Designing an antibody against ribosomal protein bS16

A surface that mixes charged side chains with exposed aromatic and aliphatic ones poses two problems for a binder. The greasy groups reward being covered, while the charged groups give up their water only at a cost, unless a polar partner takes its place. The bacterial small ribosomal subunit protein bS16 presents such a surface, and the binder here is an antibody Fv, a pair of heavy and light variable domains.

The target sequence: MATVIRLTRVGRKKKPFYRIVVTDSRKRRDGGWIESIGYYNPLNPDFKNINKERLDYWIGVGAKMSDRVKEITK

The starting antibody: VH: EVQLEESGPELVRPGTSVKISCKASGYTFTDYLIGWVKQRPGHGFEWIGDIYPGNGHATNNEKFRGKAILTADTSSSTAYMQLSSLTSEDSAVYFCARDEHETSSLLYWGQGTSVTVSS VL: DIVLTQAAFSNPVTLGASASISCRSSKSLNPPFAIPIRYWYLQKPGQSPQLLIYQADVLYSGAPDRFSGSGSGTDFTLRISRVEAEDVGVYYCAQRLYNSFTFGGGTKLEIK

Predicted structure:
Amino acid sequence: MATVIRLTRVGRKKKPFYRIVVTDSRKRRDGGWIESIGYYNPLNPDFKNINKERLDYWIGVGAKMSDRVKEITK
Amino acid sequence: EVQLEESGPELVRPGTSVKISCKASGYTFTDYLIGWVKQRPGHGFEWIGDIYPGNGHATNNEKFRGKAILTADTSSSTAYMQLSSLTSEDSAVYFCARDEHETSSLLYWGQGTSVTVSS
Amino acid sequence: DIVLTQAAFSNPVTLGASASISCRSSKSLNPPFAIPIRYWYLQKPGQSPQLLIYQADVLYSGAPDRFSGSGSGTDFTLRISRVEAEDVGVYYCAQRLYNSFTFGGGTKLEIK
Repeated sequence: MATVIRLTRVGRKKKPFYRIVVTDSRKRRDGGWIESIGYYNPLNPDFKNINKERLDYWIGVGAKMSDRVKEITK
Repeated sequence: EVQLEESGPELVRPGTSVKISCKASGYTFTDYLIGWVKQRPGHGFEWIGDIYPGNGHATNNEKFRGKAILTADTSSSTAYMQLSSLTSEDSAVYFCARDEHETSSLLYWGQGTSVTVSS
Repeated sequence: DIVLTQAAFSNPVTLGASASISCRSSKSLNPPFAIPIRYWYLQKPGQSPQLLIYQADVLYSGAPDRFSGSGSGTDFTLRISRVEAEDVGVYYCAQRLYNSFTFGGGTKLEIK
């Protein structure tokens, strides 16, 4: 059981937009997240907003990034 | 039905502390953030912070660091906010609200707790 | 650091007329990102705030369809197409960056 940093879909059909969230991998769907640290727009991949300080904090305490999050946070 | 019930009004003296409760019902308490918001006339709303009851992680607005301490008791499904070193600037209505994943907003609000710090 | 500015009062309107409430942010966000983090709330007298608009222009299902949101960059507008007596209250724009919210000072809707 680990804290994970992943994308979660926000918004409605035809307007995809993602939050980058720290979540408890033990919790079920429909639950919230521990912290939202950014956003990602797949229709404009260069557009992203990431709170680097919060990202570094969570990685430093052992959170694991999904492969998608690793790619977009470079 | 999602409901958040806050504790009653507080009349307190300067320099003291107060602890406001927010009892949640109608959902799994540990799955959602509980946010806290301050409302004063002429100042609108100010976000104080939030807590994830699932692990007790709290995030505070830097303005309220040292002023507000956020906690949660999972056995009673109750979130708490303790305000310390009260001054007249702390006189306000304080709301708790559940953070919604679907709308990414504060959707379900408590009824508000009035705190009056008498001079 | 972001400040949302609203006029304290709307232009007074007649029942049944349309109204617009403006909100200006102190900083522009990139347009696709700013839209998902913008909200409008109504606080009726003696009540808790209620959500009207999220993602800048998406009507919350519990809100009357007379409300619509628009805008980009630093300027955002809530429009009420047919003002009713029940619409009296203070309207707040808000934005959410990560977990935290920033709210405007509120605009009181006035009916003449």

All structures and binding effects described here come from computation, and only experiments could confirm them. Residues are numbered sequentially along each chain, not by an antibody convention. Antibody residues are marked heavy or light, and the rest belong to the target.

In the starting model, the heavy chain lies against the target's stretch from D24 to I34, while the light chain reaches F17, F47 and the strand from S36 to Y39. Each round mutates the best design so far and is judged against it.

Round 1 tries heavy D31E in CDR-H1, where the aspartate shares a backbone hydrogen bond with the target's G32. The mutation is predicted to be damaging, and the starting design stays. The variant has no reliable docked structure, so it is unclear why one extra methylene, with the charge unchanged, should matter.

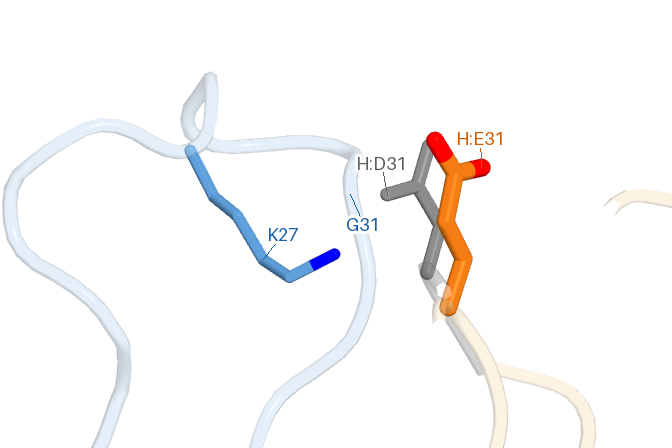
Heavy D31E with target K27 and G31, showing the old side chain in gray, the new one in orange and the target's residues in blue. Only one of the repeated predictions is pictured each time, with dashes for its possible hydrogen bonds; the discussion ignores those that don't recur across predictions.

Round 2 combines heavy D99N in CDR-H3 with light P32L in CDR-L1. The aspartate only grazes the target's W33, and the proline rests against F47. The modelled interaction gets stronger, and both mutations are kept. The asparagine still just brushes W33, but the leucine packs on N44 and makes a backbone hydrogen bond to N41. Replacing proline frees a backbone NH and loosens the loop, which may let it settle closer, though either mutation could be responsible for the gain.

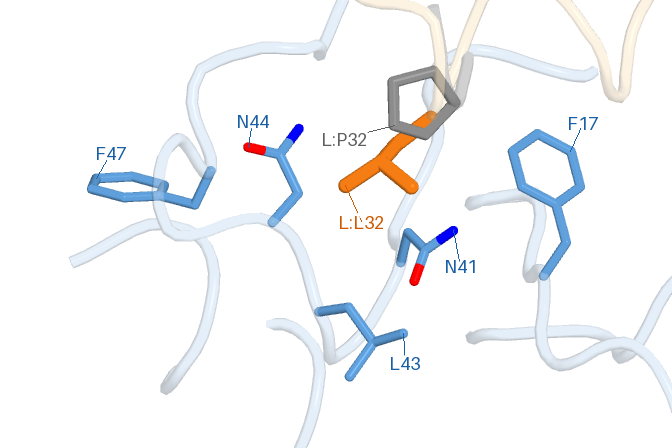
Light P32L with target F17, N41, L43, N44 and F47.

Round 3 makes light L97Y and light N99S in CDR-L3. The leucine packs on the target's Y39, while the asparagine lies against E35 and hydrogen bonds to the backbone of S36. This pair is predicted to be advantageous and carries forward. Serine keeps a bond to the S36 backbone, and tyrosine touches Y39 and N49 only lightly. Those contacts hardly explain a gain, which may instead come from adjustments elsewhere, such as a new hydrogen bond from heavy Y52 to the target's D24.

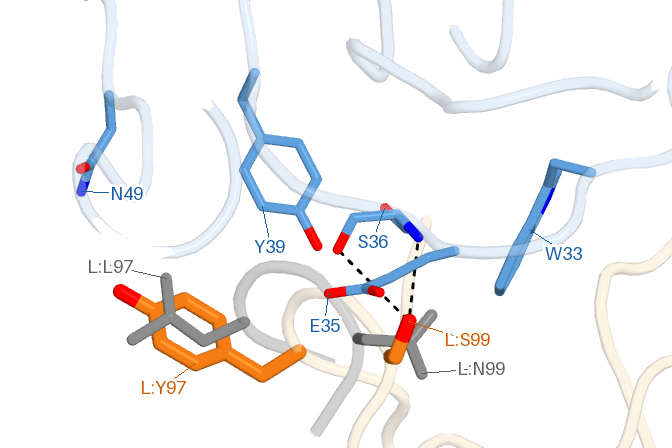
Light N99S and light L97Y with target W33, E35, S36, Y39 and N49.

Round 4 tests heavy Y52S in CDR-H2. Besides bonding to D24, the tyrosine packs against both D24 and I34. The variant is predicted to bind worse and is set aside. Serine makes only faint contact with I34, and heavy D31 loses a salt bridge to K27. A hydroxyl is still present, but it probably sits too close to the backbone to reach D24.

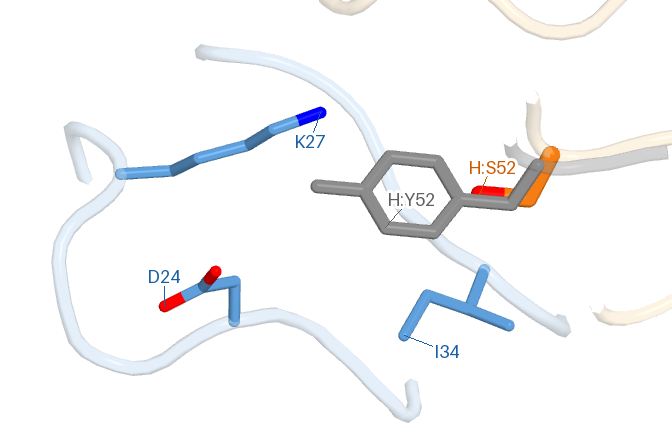
Heavy Y52S with target D24, K27 and I34.

Round 5 pairs light L32G with light Y98D. In the current model the leucine just skims F17 and N41. The tyrosine, in CDR-L3, packs along I37, G38, Y39 and N49, hydrogen bonds to N49, and makes backbone hydrogen bonds with R19 and Y39. The modelled interaction gets much weaker, so neither mutation stays. No dependable pose emerges. Trading a well-packed ring for a short, charged group is the likelier cause, although glycine may also leave CDR-L1 too flexible.

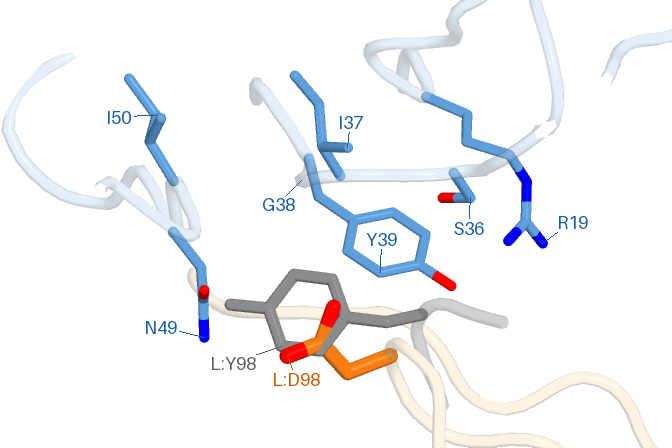
Light Y98D with target R19, S36, I37, G38, Y39, N49 and I50.

Round 6 brings light D57E and light V58W to CDR-L2, where neither original residue has a persistent contact with the target. The pair is predicted to be severely damaging and is dropped. The variant cannot be placed on the target with confidence, and there are no lost side-chain contacts to blame. A bulky tryptophan might disturb the neighbouring loops, but that is a guess.

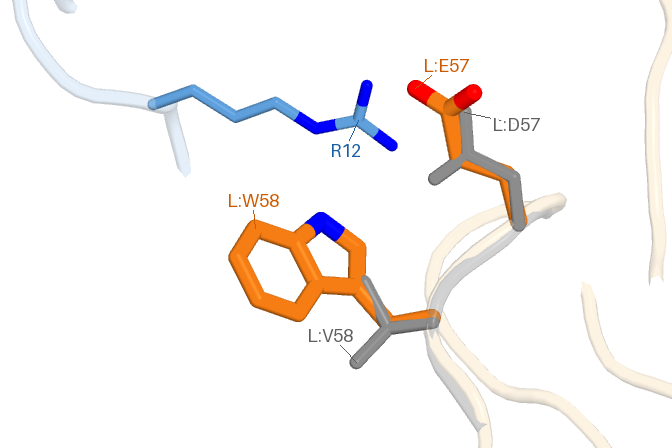
Light V58W and light D57E laid onto the earlier design's pose, with target R12.

In round 7 the mutations are light R38L and light S100P, again at positions with no lasting hold on the target. Predicted binding is worse, and the round 3 design remains in place. The new residues make no steady contact either, yet the antibody shifts, with light F33 leaving Y39 and light R96 losing contacts with R19 and W33. One or both original residues may help shape the loops that do the binding.

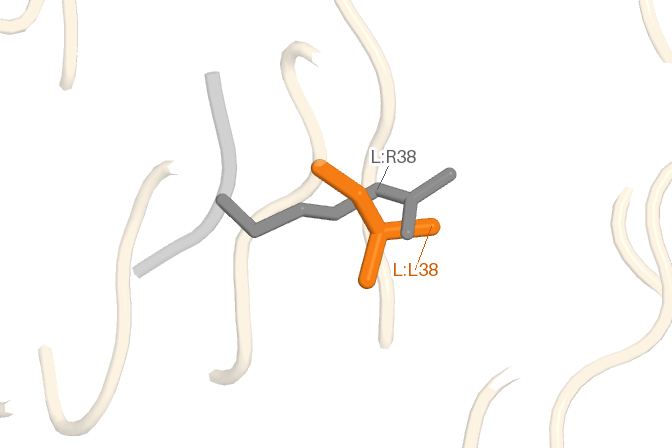
Light R38L, with no target residue close enough to be drawn.

Round 8 tries heavy Y52L, replacing the tyrosine that bonds to D24 and packs on D24 and I34. The modelled interaction becomes far weaker, and the tyrosine stays. Leucine only brushes W33 and I34, the pose moves, and heavy H57 loses a hydrogen bond to E35. A branched hydrocarbon apparently cannot stand in for a flat ring with a polar tip.

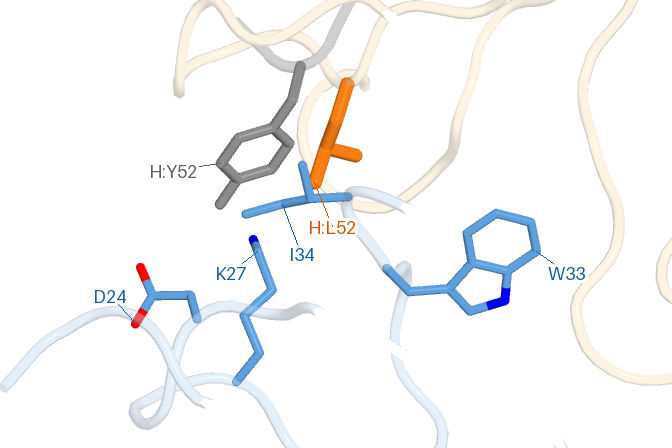
Heavy Y52L with target D24, K27, W33 and I34.

Round 9 introduces light I37D in CDR-L1, where the isoleucine sits at the edge of contact with the target's R19 and Y39. This design is predicted to bind better and becomes the best design so far. The aspartate forms a salt bridge with R19, and heavy S104 gains a hydrogen bond to the same arginine, while light R96 and light Y98 give up their backbone bonds to it. The likely benefit is that an underused hydrophobic group beside a positive charge becomes a partner for that charge.

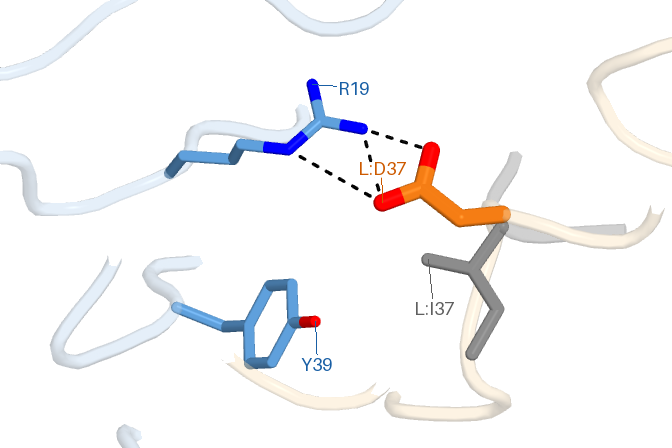
Light I37D with target R19 and Y39.

Round 10 combines heavy Y52F with light D57N. The tyrosine still engages D24 and I34, and the aspartate has no regular target contact. Together the mutations are predicted to be very damaging, and both are discarded. Phenylalanine keeps the packing on I34 but loses D24, while the asparagine grazes R12. Serine, leucine and phenylalanine all lose the D24 bond, suggesting that it matters. Here, though, removing a negative charge near R12 could share the blame.

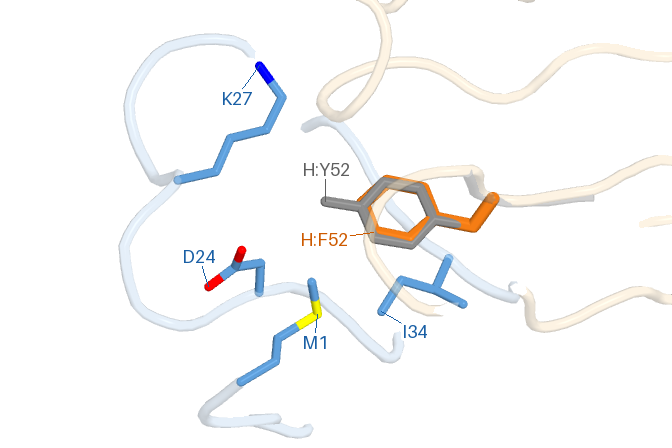
Heavy Y52F with target M1, D24, K27 and I34.

Round 11 makes heavy T30S and light R96H. The threonine hydrogen bonds to the target's K27, and the arginine packs on W33. The modelled interaction weakens, leaving the round 9 design ahead. Histidine still lies against W33, but serine has no steady contact, and heavy L33 comes off I34. Histidine may be a poorer partner for the indole ring than a positively charged arginine, but the two effects cannot be separated.

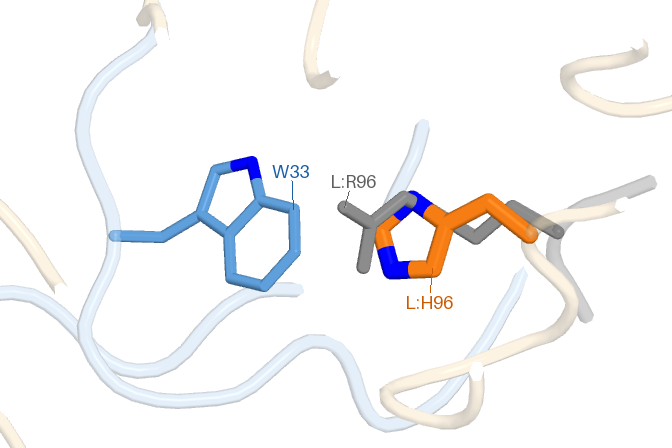
Light R96H with target W33.

Round 12 tests heavy L106Y with light F33I. The CDR-H3 leucine has no consistent target contact, while the CDR-L1 phenylalanine packs on F17 and Y39. The combination is predicted to be advantageous, and both mutations are adopted. Isoleucine keeps F17 and Y39 and adds F47, so its compact, branched shape may fit better among these rings. The new tyrosine makes no steady contact, but it could act indirectly, since nearby heavy S104 gains a hydrogen bond to W33.

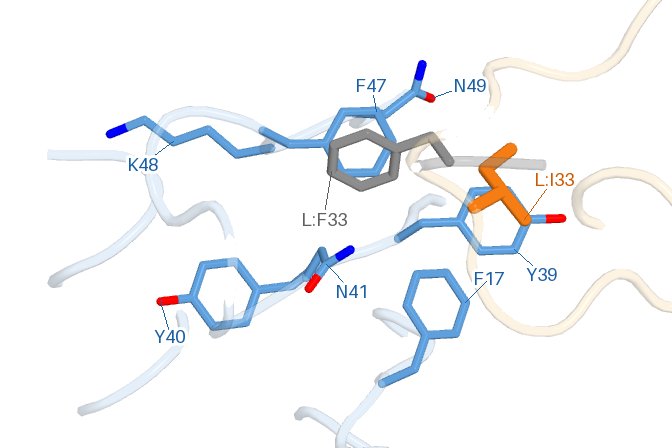
Light F33I with target F17, Y39, Y40, N41, F47, K48 and N49.

Round 13 tries heavy H101R in CDR-H3. The histidine hydrogen bonds to the target's D30 and lies along D30, G31 and G32. With arginine the design is predicted to bind worse, so histidine is retained. The longer side chain bonds to T8 and the backbone of R29, but loses the D30 hydrogen bond and the G32 packing, and heavy S104 lets go of W33. The small ring probably suits this glycine-rich turn better.

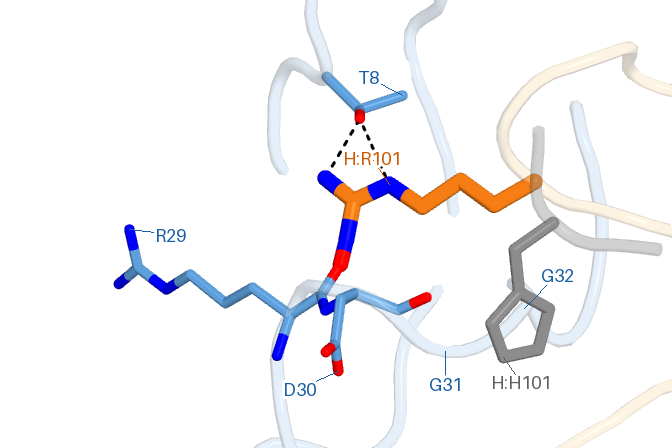
Heavy H101R with target T8, R29, D30, G31 and G32.

Round 14 makes heavy S104N, replacing a serine that hydrogen bonds to both R19 and W33. The mutation is predicted to be damaging and is not kept. Asparagine rests against both residues without bonding to either, and heavy H101 loses its bond to D30. The site seems to call for the short reach of a hydroxyl.

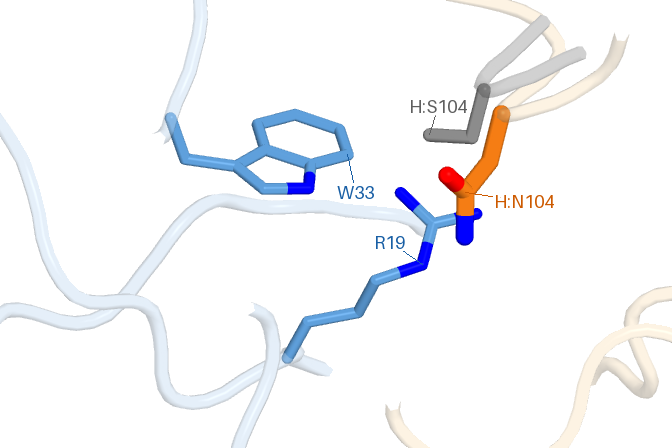
Heavy S104N with target R19 and W33.

Round 15 pairs heavy T30A with light N30H. The threonine bonds to K27, and the asparagine packs on F47. These mutations are predicted to be tolerated, with about the same binding, and the round 12 design stays. Histidine preserves the F47 contact, while alanine hardly reaches K27. Unless the histidine is compensating, the threonine's hydrogen bond appears to contribute little.

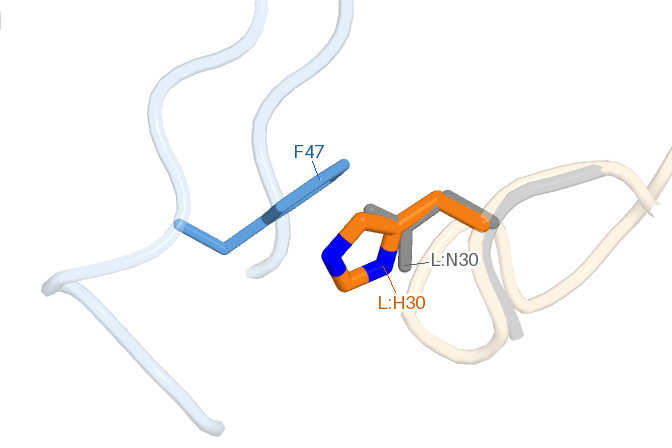
Light N30H with target F47.

Round 16 combines heavy T30I with light I35G. The threonine again starts bonded to K27, and the CDR-L1 isoleucine nestles against V10, R12, K15 and F17. The modelled interaction gets weaker, and neither mutation is adopted. The new heavy isoleucine only skims K27, glycine holds no steady contact, and light I33 and light A34 slip off F17. Since the K27 bond seemed dispensable in round 15, the lost light-chain packing is the more plausible cause.

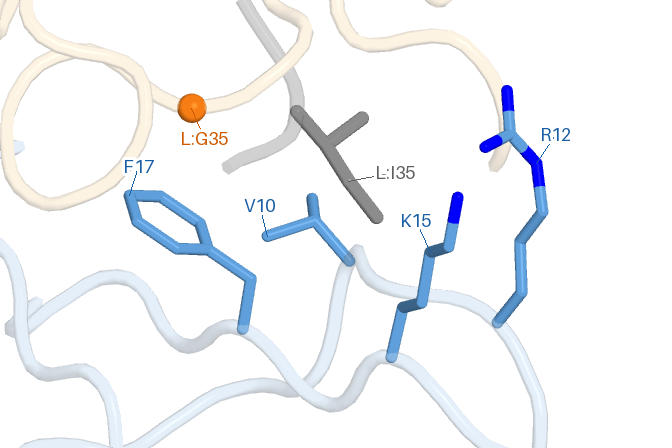
Light I35G with target V10, R12, K15 and F17.

The best design overall comes from round 12. It carries heavy D99N and L106Y with light P32L, F33I, I37D, L97Y and N99S. It is predicted to bind far better than the starting antibody, and its interface is modelled with confidence.

Its sequence: VH: EVQLEESGPELVRPGTSVKISCKASGYTFTDYLIGWVKQRPGHGFEWIGDIYPGNGHATNNEKFRGKAILTADTSSSTAYMQLSSLTSEDSAVYFCARNEHETSSYLYWGQGTSVTVSS VL: DIVLTQAAFSNPVTLGASASISCRSSKSLNPLIAIPDRYWYLQKPGQSPQLLIYQADVLYSGAPDRFSGSGSGTDFTLRISRVEAEDVGVYYCAQRYYSSFTFGGGTKLEIK

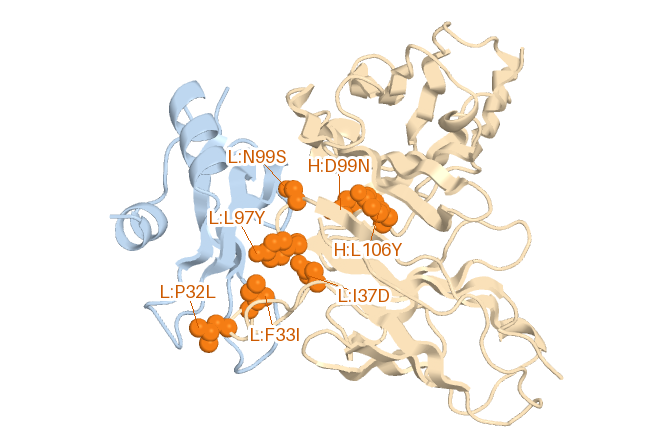
The whole final complex, with the target in pale blue, the antibody in pale orange and the side chains that differ from the start as orange spheres.

For the target's aromatic patch of F17, Y39 and F47 and the neighbouring V10, the predictions favor branched hydrophobic side chains at light 32, 33 and 35. Along the adjoining strand they favor tyrosine at light 98, with light S99 bonding to the S36 backbone. On the heavy side they favor tyrosine at 52, spanning D24 and I34, and histidine at 101 against the D30 turn. R19 is best served in these models by aspartate at light 37 and serine at heavy 104. The final model also pairs heavy D31 with K27 and light D57 with R12, and lays light R96 against W33.

The predictions argue against replacing heavy Y52 or lengthening heavy 31, 101 or 104. Less certainly, because the mutations came in pairs, they argue against stripping bulk from light 35 or 98 and against treating light 38, 57, 58 or 100 as free to vary. What they favor throughout is close cover for the target's hydrophobic groups, and polar partners of the right length for its charges.